# Editing a minibinder against a bacterial molybdopterin-guanine dinucleotide biosynthesis adapter protein

The starting design is a 72-residue minibinder that lays its second and third helices against the target, a bacterial molybdopterin-guanine dinucleotide biosynthesis adapter protein. All structures and outcomes here are computed, not measured.

Target: MAQTVRVISVVGKKDAGKTTLVVALAREFVKRGRRVSTIKHGSHPARIDTPGTDTYRHYQEGLASQVLMEFPGGRVFFERTDKSLGPLDLVRRFIAADIVLIEGFTKEPLPKIEVHRRAKHADPLYQPGAEGSERWIAILTDDPELDLPIPVFRFDDTHWLVSLANLAWEKAVEIAP

Starting design: MFVEKVLKKIEKLYEKYGLPTKVPESLKTEEEFEKLYNQALDFYLKAPEPDSDDFFEALFDFQIKFSDFLSQ

A model of the two together, with the target as the first chain:
Amino acid sequence: MAQTVRVISVVGKKDAGKTTLVVALAREFVKRGRRVSTIKHGSHPARIDTPGTDTYRHYQEGLASQVLMEFPGGRVFFERTDKSLGPLDLVRRFIAADIVLIEGFTKEPLPKIEVHRRAKHADPLYQPGAEGSERWIAILTDDPELDLPIPVFRFDDTHWLVSLANLAWEKAVEIAP
Amino acid sequence: MFVEKVLKKIEKLYEKYGLPTKVPESLKTEEEFEKLYNQALDFYLKAPEPDSDDFFEALFDFQIKFSDFLSQ
């Protein structure tokens, strides 16, 4: 059987804790011996580099369309492009991993875990019965009264991360490299 | 950024509100993890922003450490 890449997204309203959950899930899968990659959808142009550094000057001053820096223990790649890629195209082009955690891309047809904080927003993104709602596999919430037709994880379960990671692994979509 | 940074913030909040500090040097049992985790959860639910953001992050950090403990 050919090796596949598991893909799942983490979604939520502004400041709901998406990055915090992505980091926790990534650490859990790394602990399980998995290669983990992440993809983040940003809605604004990113400021990635520090003014005055060599790579900043190559990219921002020289207008290079691609800047690659190789260093001990890693590499970075900056790319200027006028064409947006969907998350699965990003996976196929750039990713070698056992599982990819995608922060955002909420409208894409990917399995989703939502993180919800009631103090930030009264309502989650999830709307039962709405188009695409079948893609939500779980919600992690601090709202004790939230009752939904999908699995609801709450912080008072001291095993919620392990349990959520198990479900994420099971429900991730598998794609061929 | 592990438990130690968050526990230092919790200690400052304890001092601010006159509460006893409970910062163990190590976590040896499931009960010790659960006690500290539930304490952080209690503060998360009660604290105003921005203090609640720090406790929110602590919940995740404790979960990572708890997962490591369960794997031993």

The binder's helix 2 follows the target loop around F155 and T158. Helix 3 runs from the target's R117 and K120, across a hydrophobic patch at F155 and W160, to E28 and K31. Each mutant is compared with the working design, the best so far.

## S52Q and S67A

S52Q with S67A is probably a wash for binding. Position 52 only grazes the target's R117 with either side chain. Alanine at 67 gives up serine's hydrogen bonds to target E28 and K31, which suggests they are dispensable. Neither edit is kept.

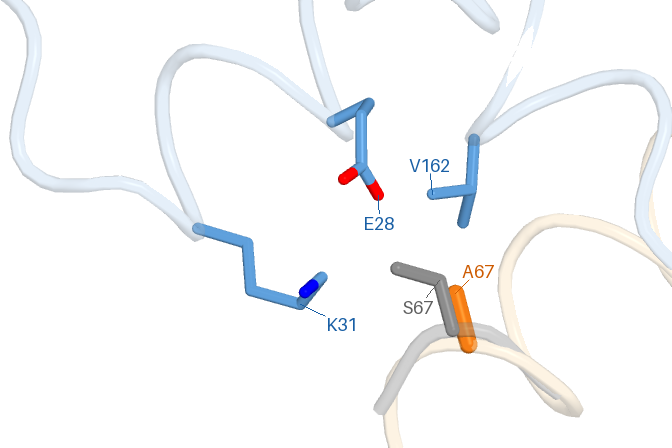
S67A beside target E28, K31 and V162, with the old side chain gray, the new one orange and target residues blue. Dashes in these pictures mark polar contacts in a single prediction; the text follows the consensus of the predictions, so the two can differ.

## E34D and F66H

When E34D and F66H enter the working design, predicted binding is essentially unchanged. The shorter acid at 34 gains a hydrogen bond to target T158. Histidine at 66 trades packing on T158 and H159 for a hydrogen bond to the T158 backbone. Gains and losses may cancel, and the working design stands.

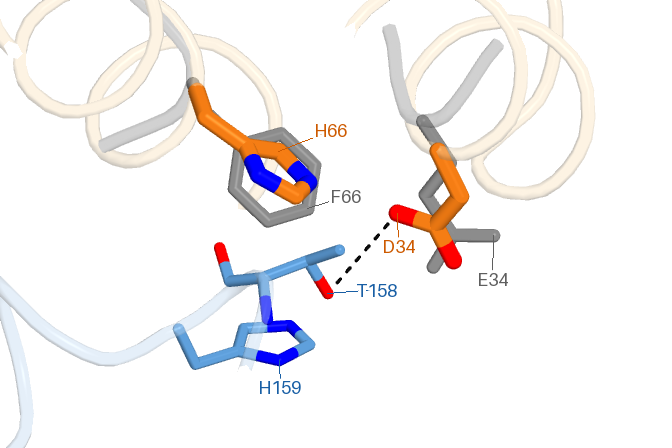
F66H and E34D near target T158 and H159.

## E49N and D53W

This mutant is predicted to associate with the target less readily than the working design. Binder E49 loses its salt bridge to target K120, and D53 loses its bridges to R117 and K120. Tryptophan packs on target D15, G17 and R117, apparently a poor substitute for charge pairing.

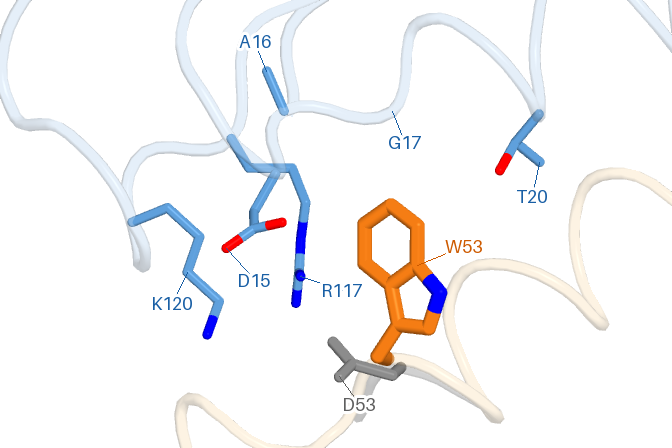
D53W among target D15, G17, R117 and K120.

## N38H, D53Y and S67Q

These edits bring a probable large impairment in binding. H38 adds packing on target D156 and T158, and Q67 reaches target V162. Tyrosine at 53, however, replaces salt bridges with packing, and the binder's E49 also lets go of K120. Again, an aromatic seems ill suited to this basic patch.

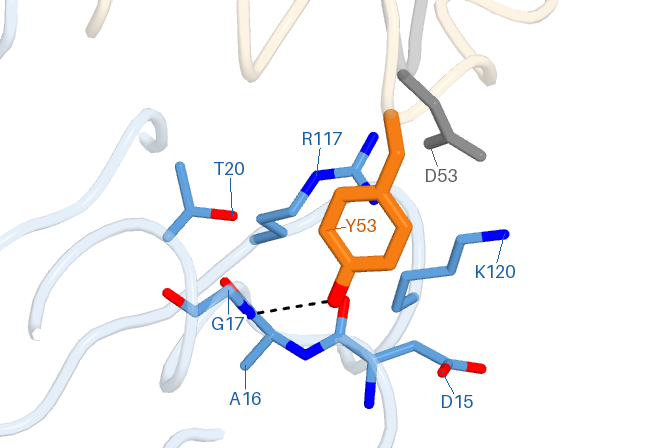
D53Y beside target G17, R117 and K120.

## E30T, F66T and D68S

With these edits, predicted binding is greatly weakened. No reliable pose emerges, so there are no new contacts to read. Binder E30 and D68 were only brushing the target, while F66 packed on T158 and H159, making the lost ring a plausible but unproven cause.

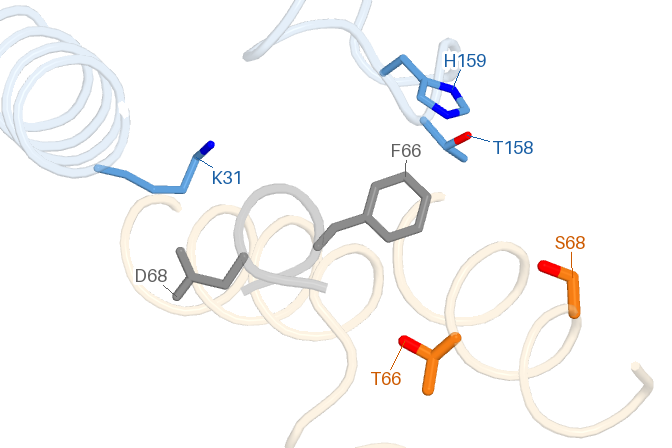
F66T and D68S near target K31, T158 and H159, with the mutant laid onto the earlier design's pose.

## E49V, F60V and F66I

This mutant is expected to bind far less readily than the working design. V49 cannot form the salt bridge to target K120. Valine at 60 retains target T20 and W160 but loses L21, A24, L140 and F155, and I66 hardly reaches T158. With several regions thinned at once, the blame cannot be assigned.

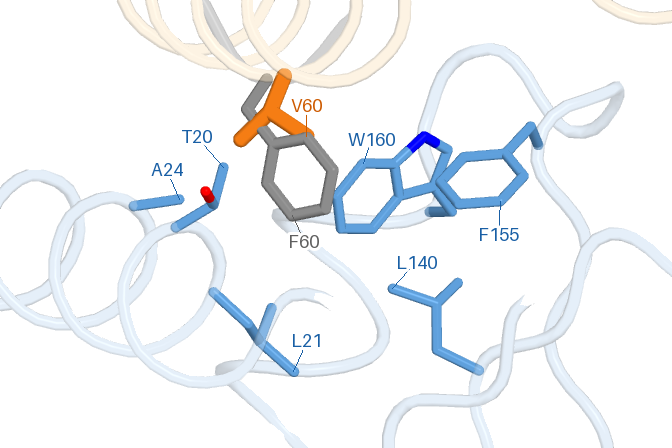
F60V facing target T20, L21, A24, L140, F155 and W160.

## S52E and Q63T

The probable result is a large impairment. E52 gains a salt bridge to target R117 but sits near the like-charged D142. Glutamine at 63 hydrogen-bonded to the target backbone at T158 and L161. The shorter threonine loses those bonds, though it bonds to W160. Repulsion, lost reach or both could be responsible.

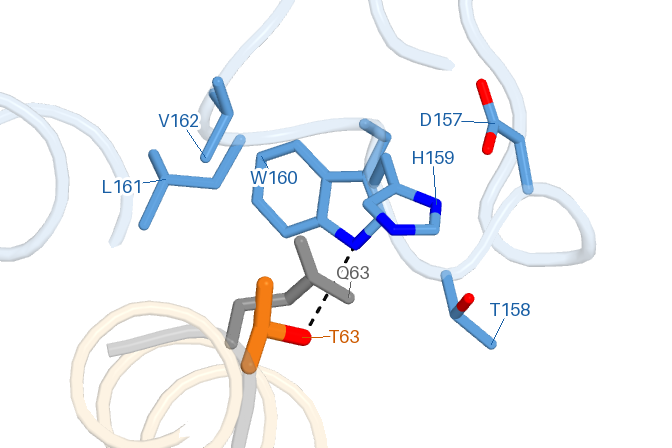
Q63T against the target stretch from D157 to V162.

## E34N and F56Q

When E34N and F56Q are introduced, predicted binding falls sharply. The mutant has no dependable pose. Binder E34 packed only on target T158, whereas F56 lay against G17, T20, R117 and F155. A polar amide replacing that well-packed ring is the likelier problem.

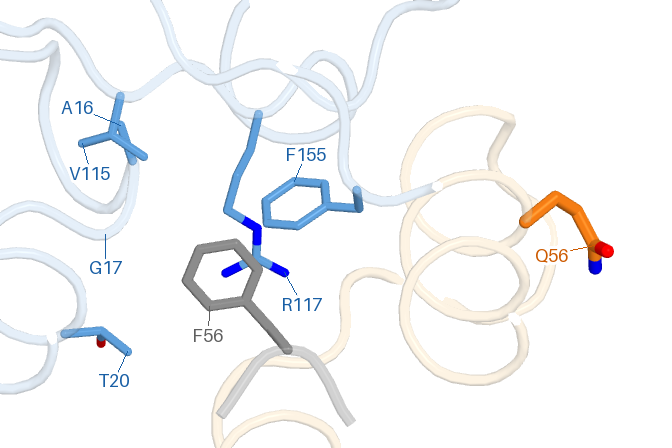
F56Q near target G17, T20, R117 and F155, with the mutant laid onto the earlier design's pose.

## L41V, K65A and S67A

This mutant is predicted to associate more readily than the working design. V41 keeps leucine's packing on target F155 and D156, position 65 has no lasting contact either way, and A67 bonds to target K31 through the backbone.

Elsewhere, binder L45 and P50 gain contacts around target R118, A119 and D142, while the salt bridge from E49 to K120 and the hydrogen bonds from Y44 and E57 to R117 and T20 disappear. Smaller side chains may let the helices settle differently, though no single edit can be credited. All three carry forward.

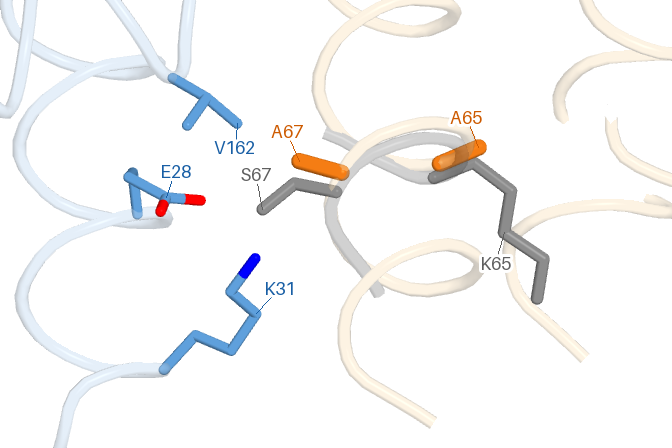
S67A and K65A, shown with target E28, K31 and V162.

## Y44R, F56Y and A67E

Together these mean a probable large impairment. R44 forms a salt bridge with target D142 but crowds the positive R117. Y56 hydrogen-bonds to the backbone of target A16 while losing phenylalanine's packing on G17 and T20. E67 adds packing on V162. The binder's new L45 and P50 contacts vanish, hinting that this end has shifted.

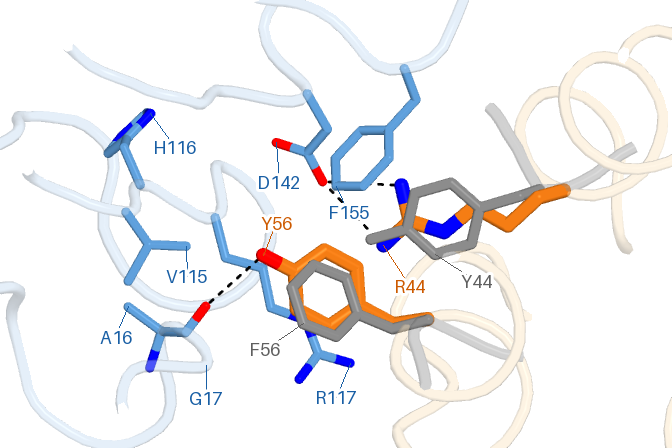
F56Y and Y44R among target A16, G17, R117, D142 and F155.

## I64M and A67D

Adding I64M and A67D weakens predicted binding. Methionine packs on target A24 and R27 just as isoleucine did. D67 gains a salt bridge to target K31 but approaches E28, so repulsion may offset the attraction. Binder Q63 also loses a hydrogen bond to the W160 backbone.

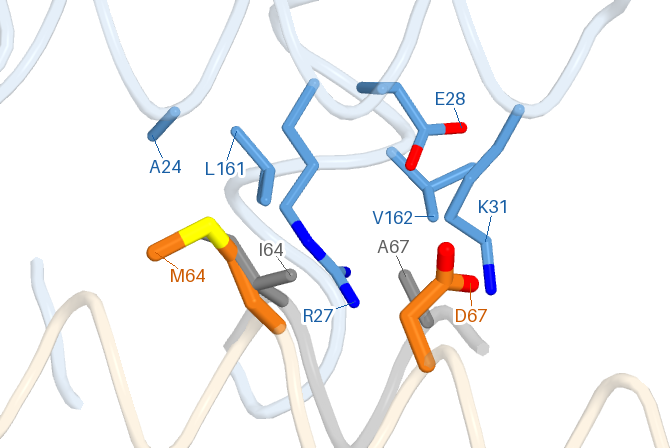
I64M and A67D beside target A24, R27, E28 and K31.

## N38V and F60V

This mutant is expected to bind more readily than the working design. Position 38 still only skims target D156 and T158. V60 gives up target L21 and L140 but holds T20, F155 and W160. Meanwhile, binder E30 and E34 engage target H159, and Y37 packs on D156.

Helix 2 may be seating more closely. F60V appeared earlier in a mutant predicted to be much weaker, with different partners and without the F155 contact, so context seems to matter. Both edits join the working design.

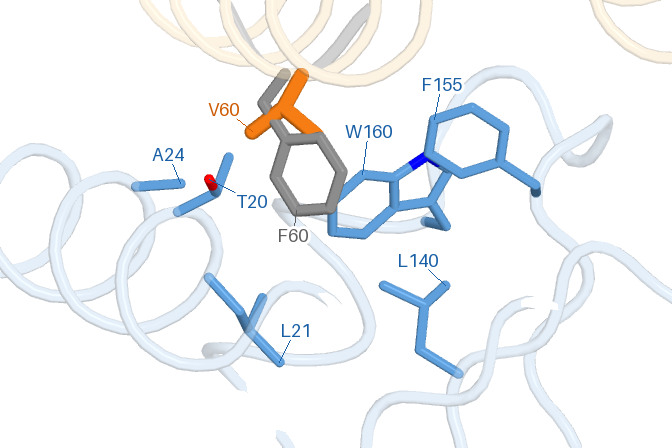
F60V at the target patch of T20, L21, L140, F155 and W160.

## A67Y and D68N

The pair is a probable large impairment. Y67 reaches target T158, H159 and V162, while N68 loses the salt bridge that aspartate now makes with target K31. Binder E30 and E34 both release H159, so the tyrosine may be displacing existing contacts to make its own.

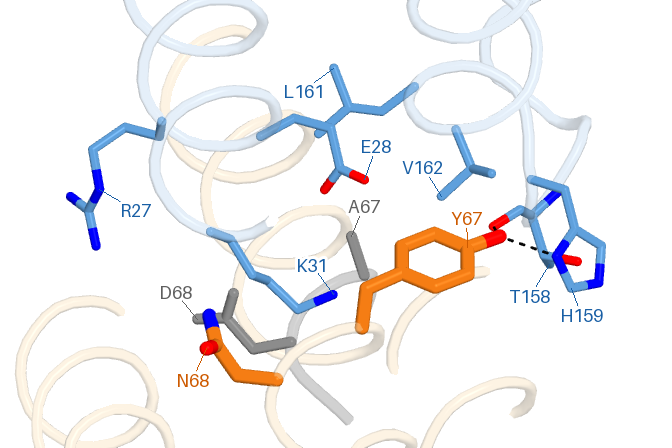
A67Y and D68N near target K31, T158, H159 and V162.

## V41L and A67E

When V41L and A67E are introduced, modelled binding weakens. Leucine touches the same target residues as valine, and binder E49 recovers its bridge to K120. E67 hydrogen-bonds to target H159, but binder E30 and E34 lose that residue, again suggesting competition.

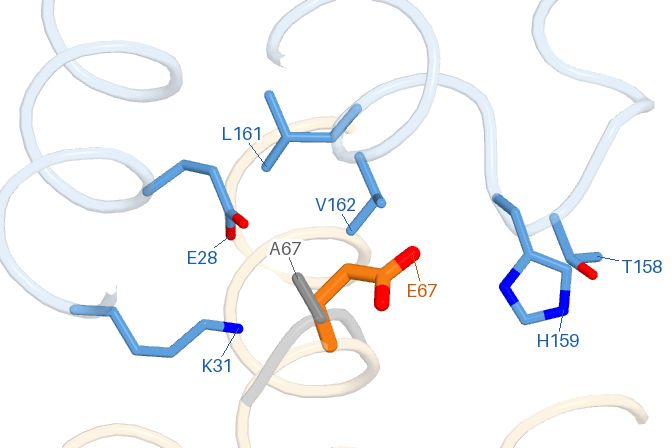
A67E among target E28, K31, H159 and V162.

## F2Y, E30M and E34Q

This mutant is predicted to associate far less readily. Position 2 packs on target R27 with either ring. M30 loses the hydrogen bond to target H159, and Q34 only brushes T158 and H159. Binder Y37, L59 and V60 also shed packing on W160 or F155, so the glutamates may help position the core.

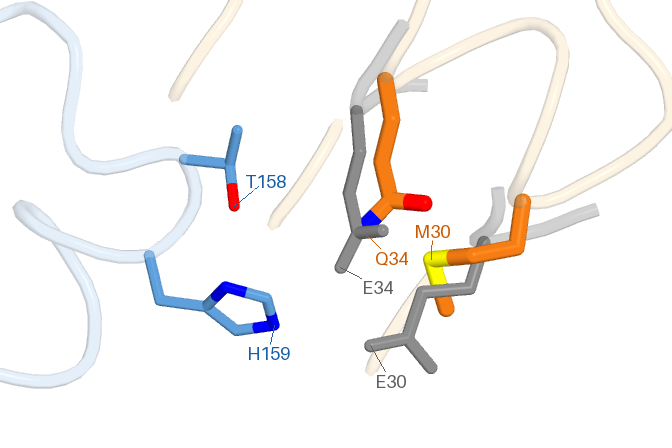
E34Q and E30M near target T158 and H159.

## F2Y, V41L and V60F

These edits are a probable impairment. Y2 and L41 keep the same partners, and F60 regains target L21 and L140. Yet binder Y37 loses packing on target D156 and W160, and E34 on H159. The extra bulk may cost helix 2 its fit.

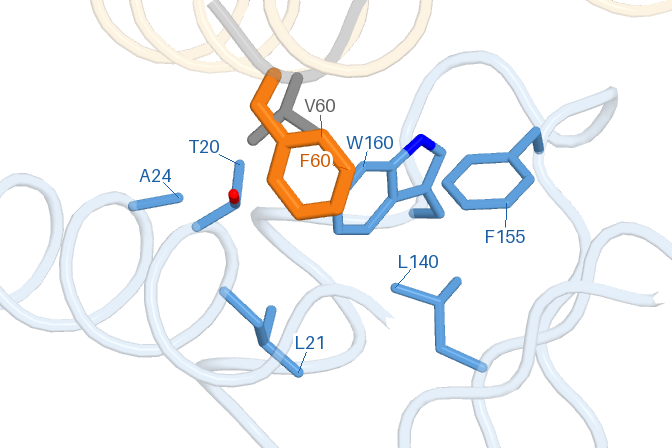
V60F facing target T20, L21, L140, F155 and W160.

## E30D and E49M

With E30D and E49M, predicted binding is weakened. Position 49 makes no stable contact before or after. Aspartate at 30 keeps the charge but seems too short to hold target H159, and binder E34 and Y37 lose packing too.

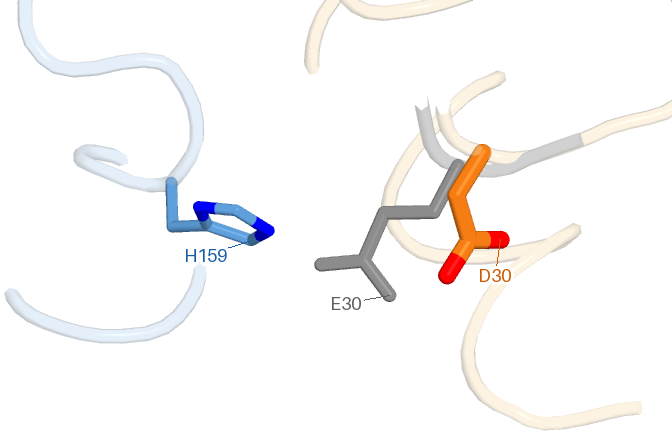
E30D near target H159.

## E34L and Y44E

This mutant is expected to bind far less readily than the working design. L34 loses target T158 and H159. E44 loses tyrosine's hydrogen bonds to target R117 and D142, and its packing on D142 and F155. An acid is plausibly unwelcome beside D142, and both ends of the contact along helix 2 loosen.

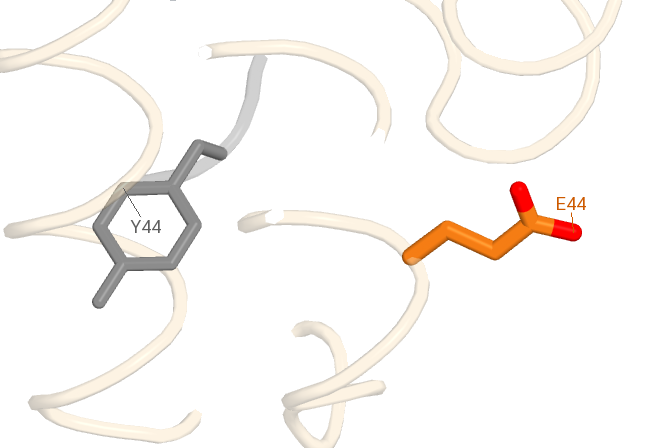
Y44E, with the old binder laid onto the new pose and no target residue close enough to draw.

## The final design

The best design carries N38V, L41V, F60V, K65A and S67A. It is predicted to bind far better than the start, with a confidently modelled interface.

Final sequence: MFVEKVLKKIEKLYEKYGLPTKVPESLKTEEEFEKLYVQAVDFYLKAPEPDSDDFFEALVDFQIAFADFLSQ

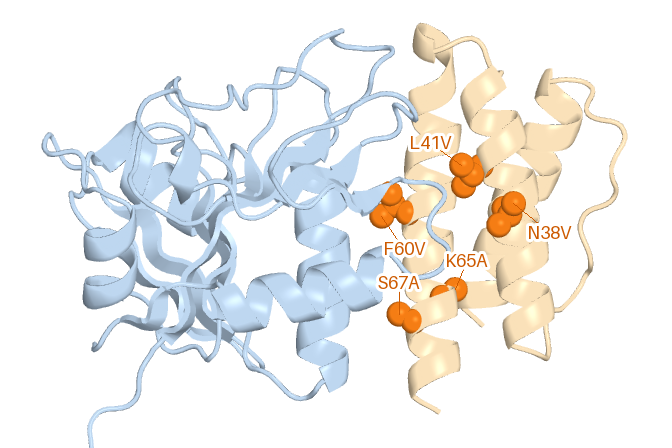
The final complex, with the target pale blue, the binder pale orange and side chains that differ from the start as orange spheres.

## What this target wants

The predictions favor a hydrophobic center over the target's T20, F155 and W160, built from binder F56, L59 and V60 and flanked by V41. Binder Y37 and Y44 supply rings that both pack and hydrogen-bond, F66 covers target T158 and H159, and Q63 has the length to bond to the target backbone.

At the edges, they favor acids: binder D53 for target R117 and K120, D68 for K31, and the long E30 and E34 for H159. Compact side chains do well at 41, 60 and 67, though the edits always came in groups, so individual preferences remain inferences.

The changes to avoid are aromatics at 53, polar replacements at 56, a charge at 44 between target R117 and D142, and bulky or acidic residues at 67. In these models, a new contact often comes at the expense of the fit elsewhere.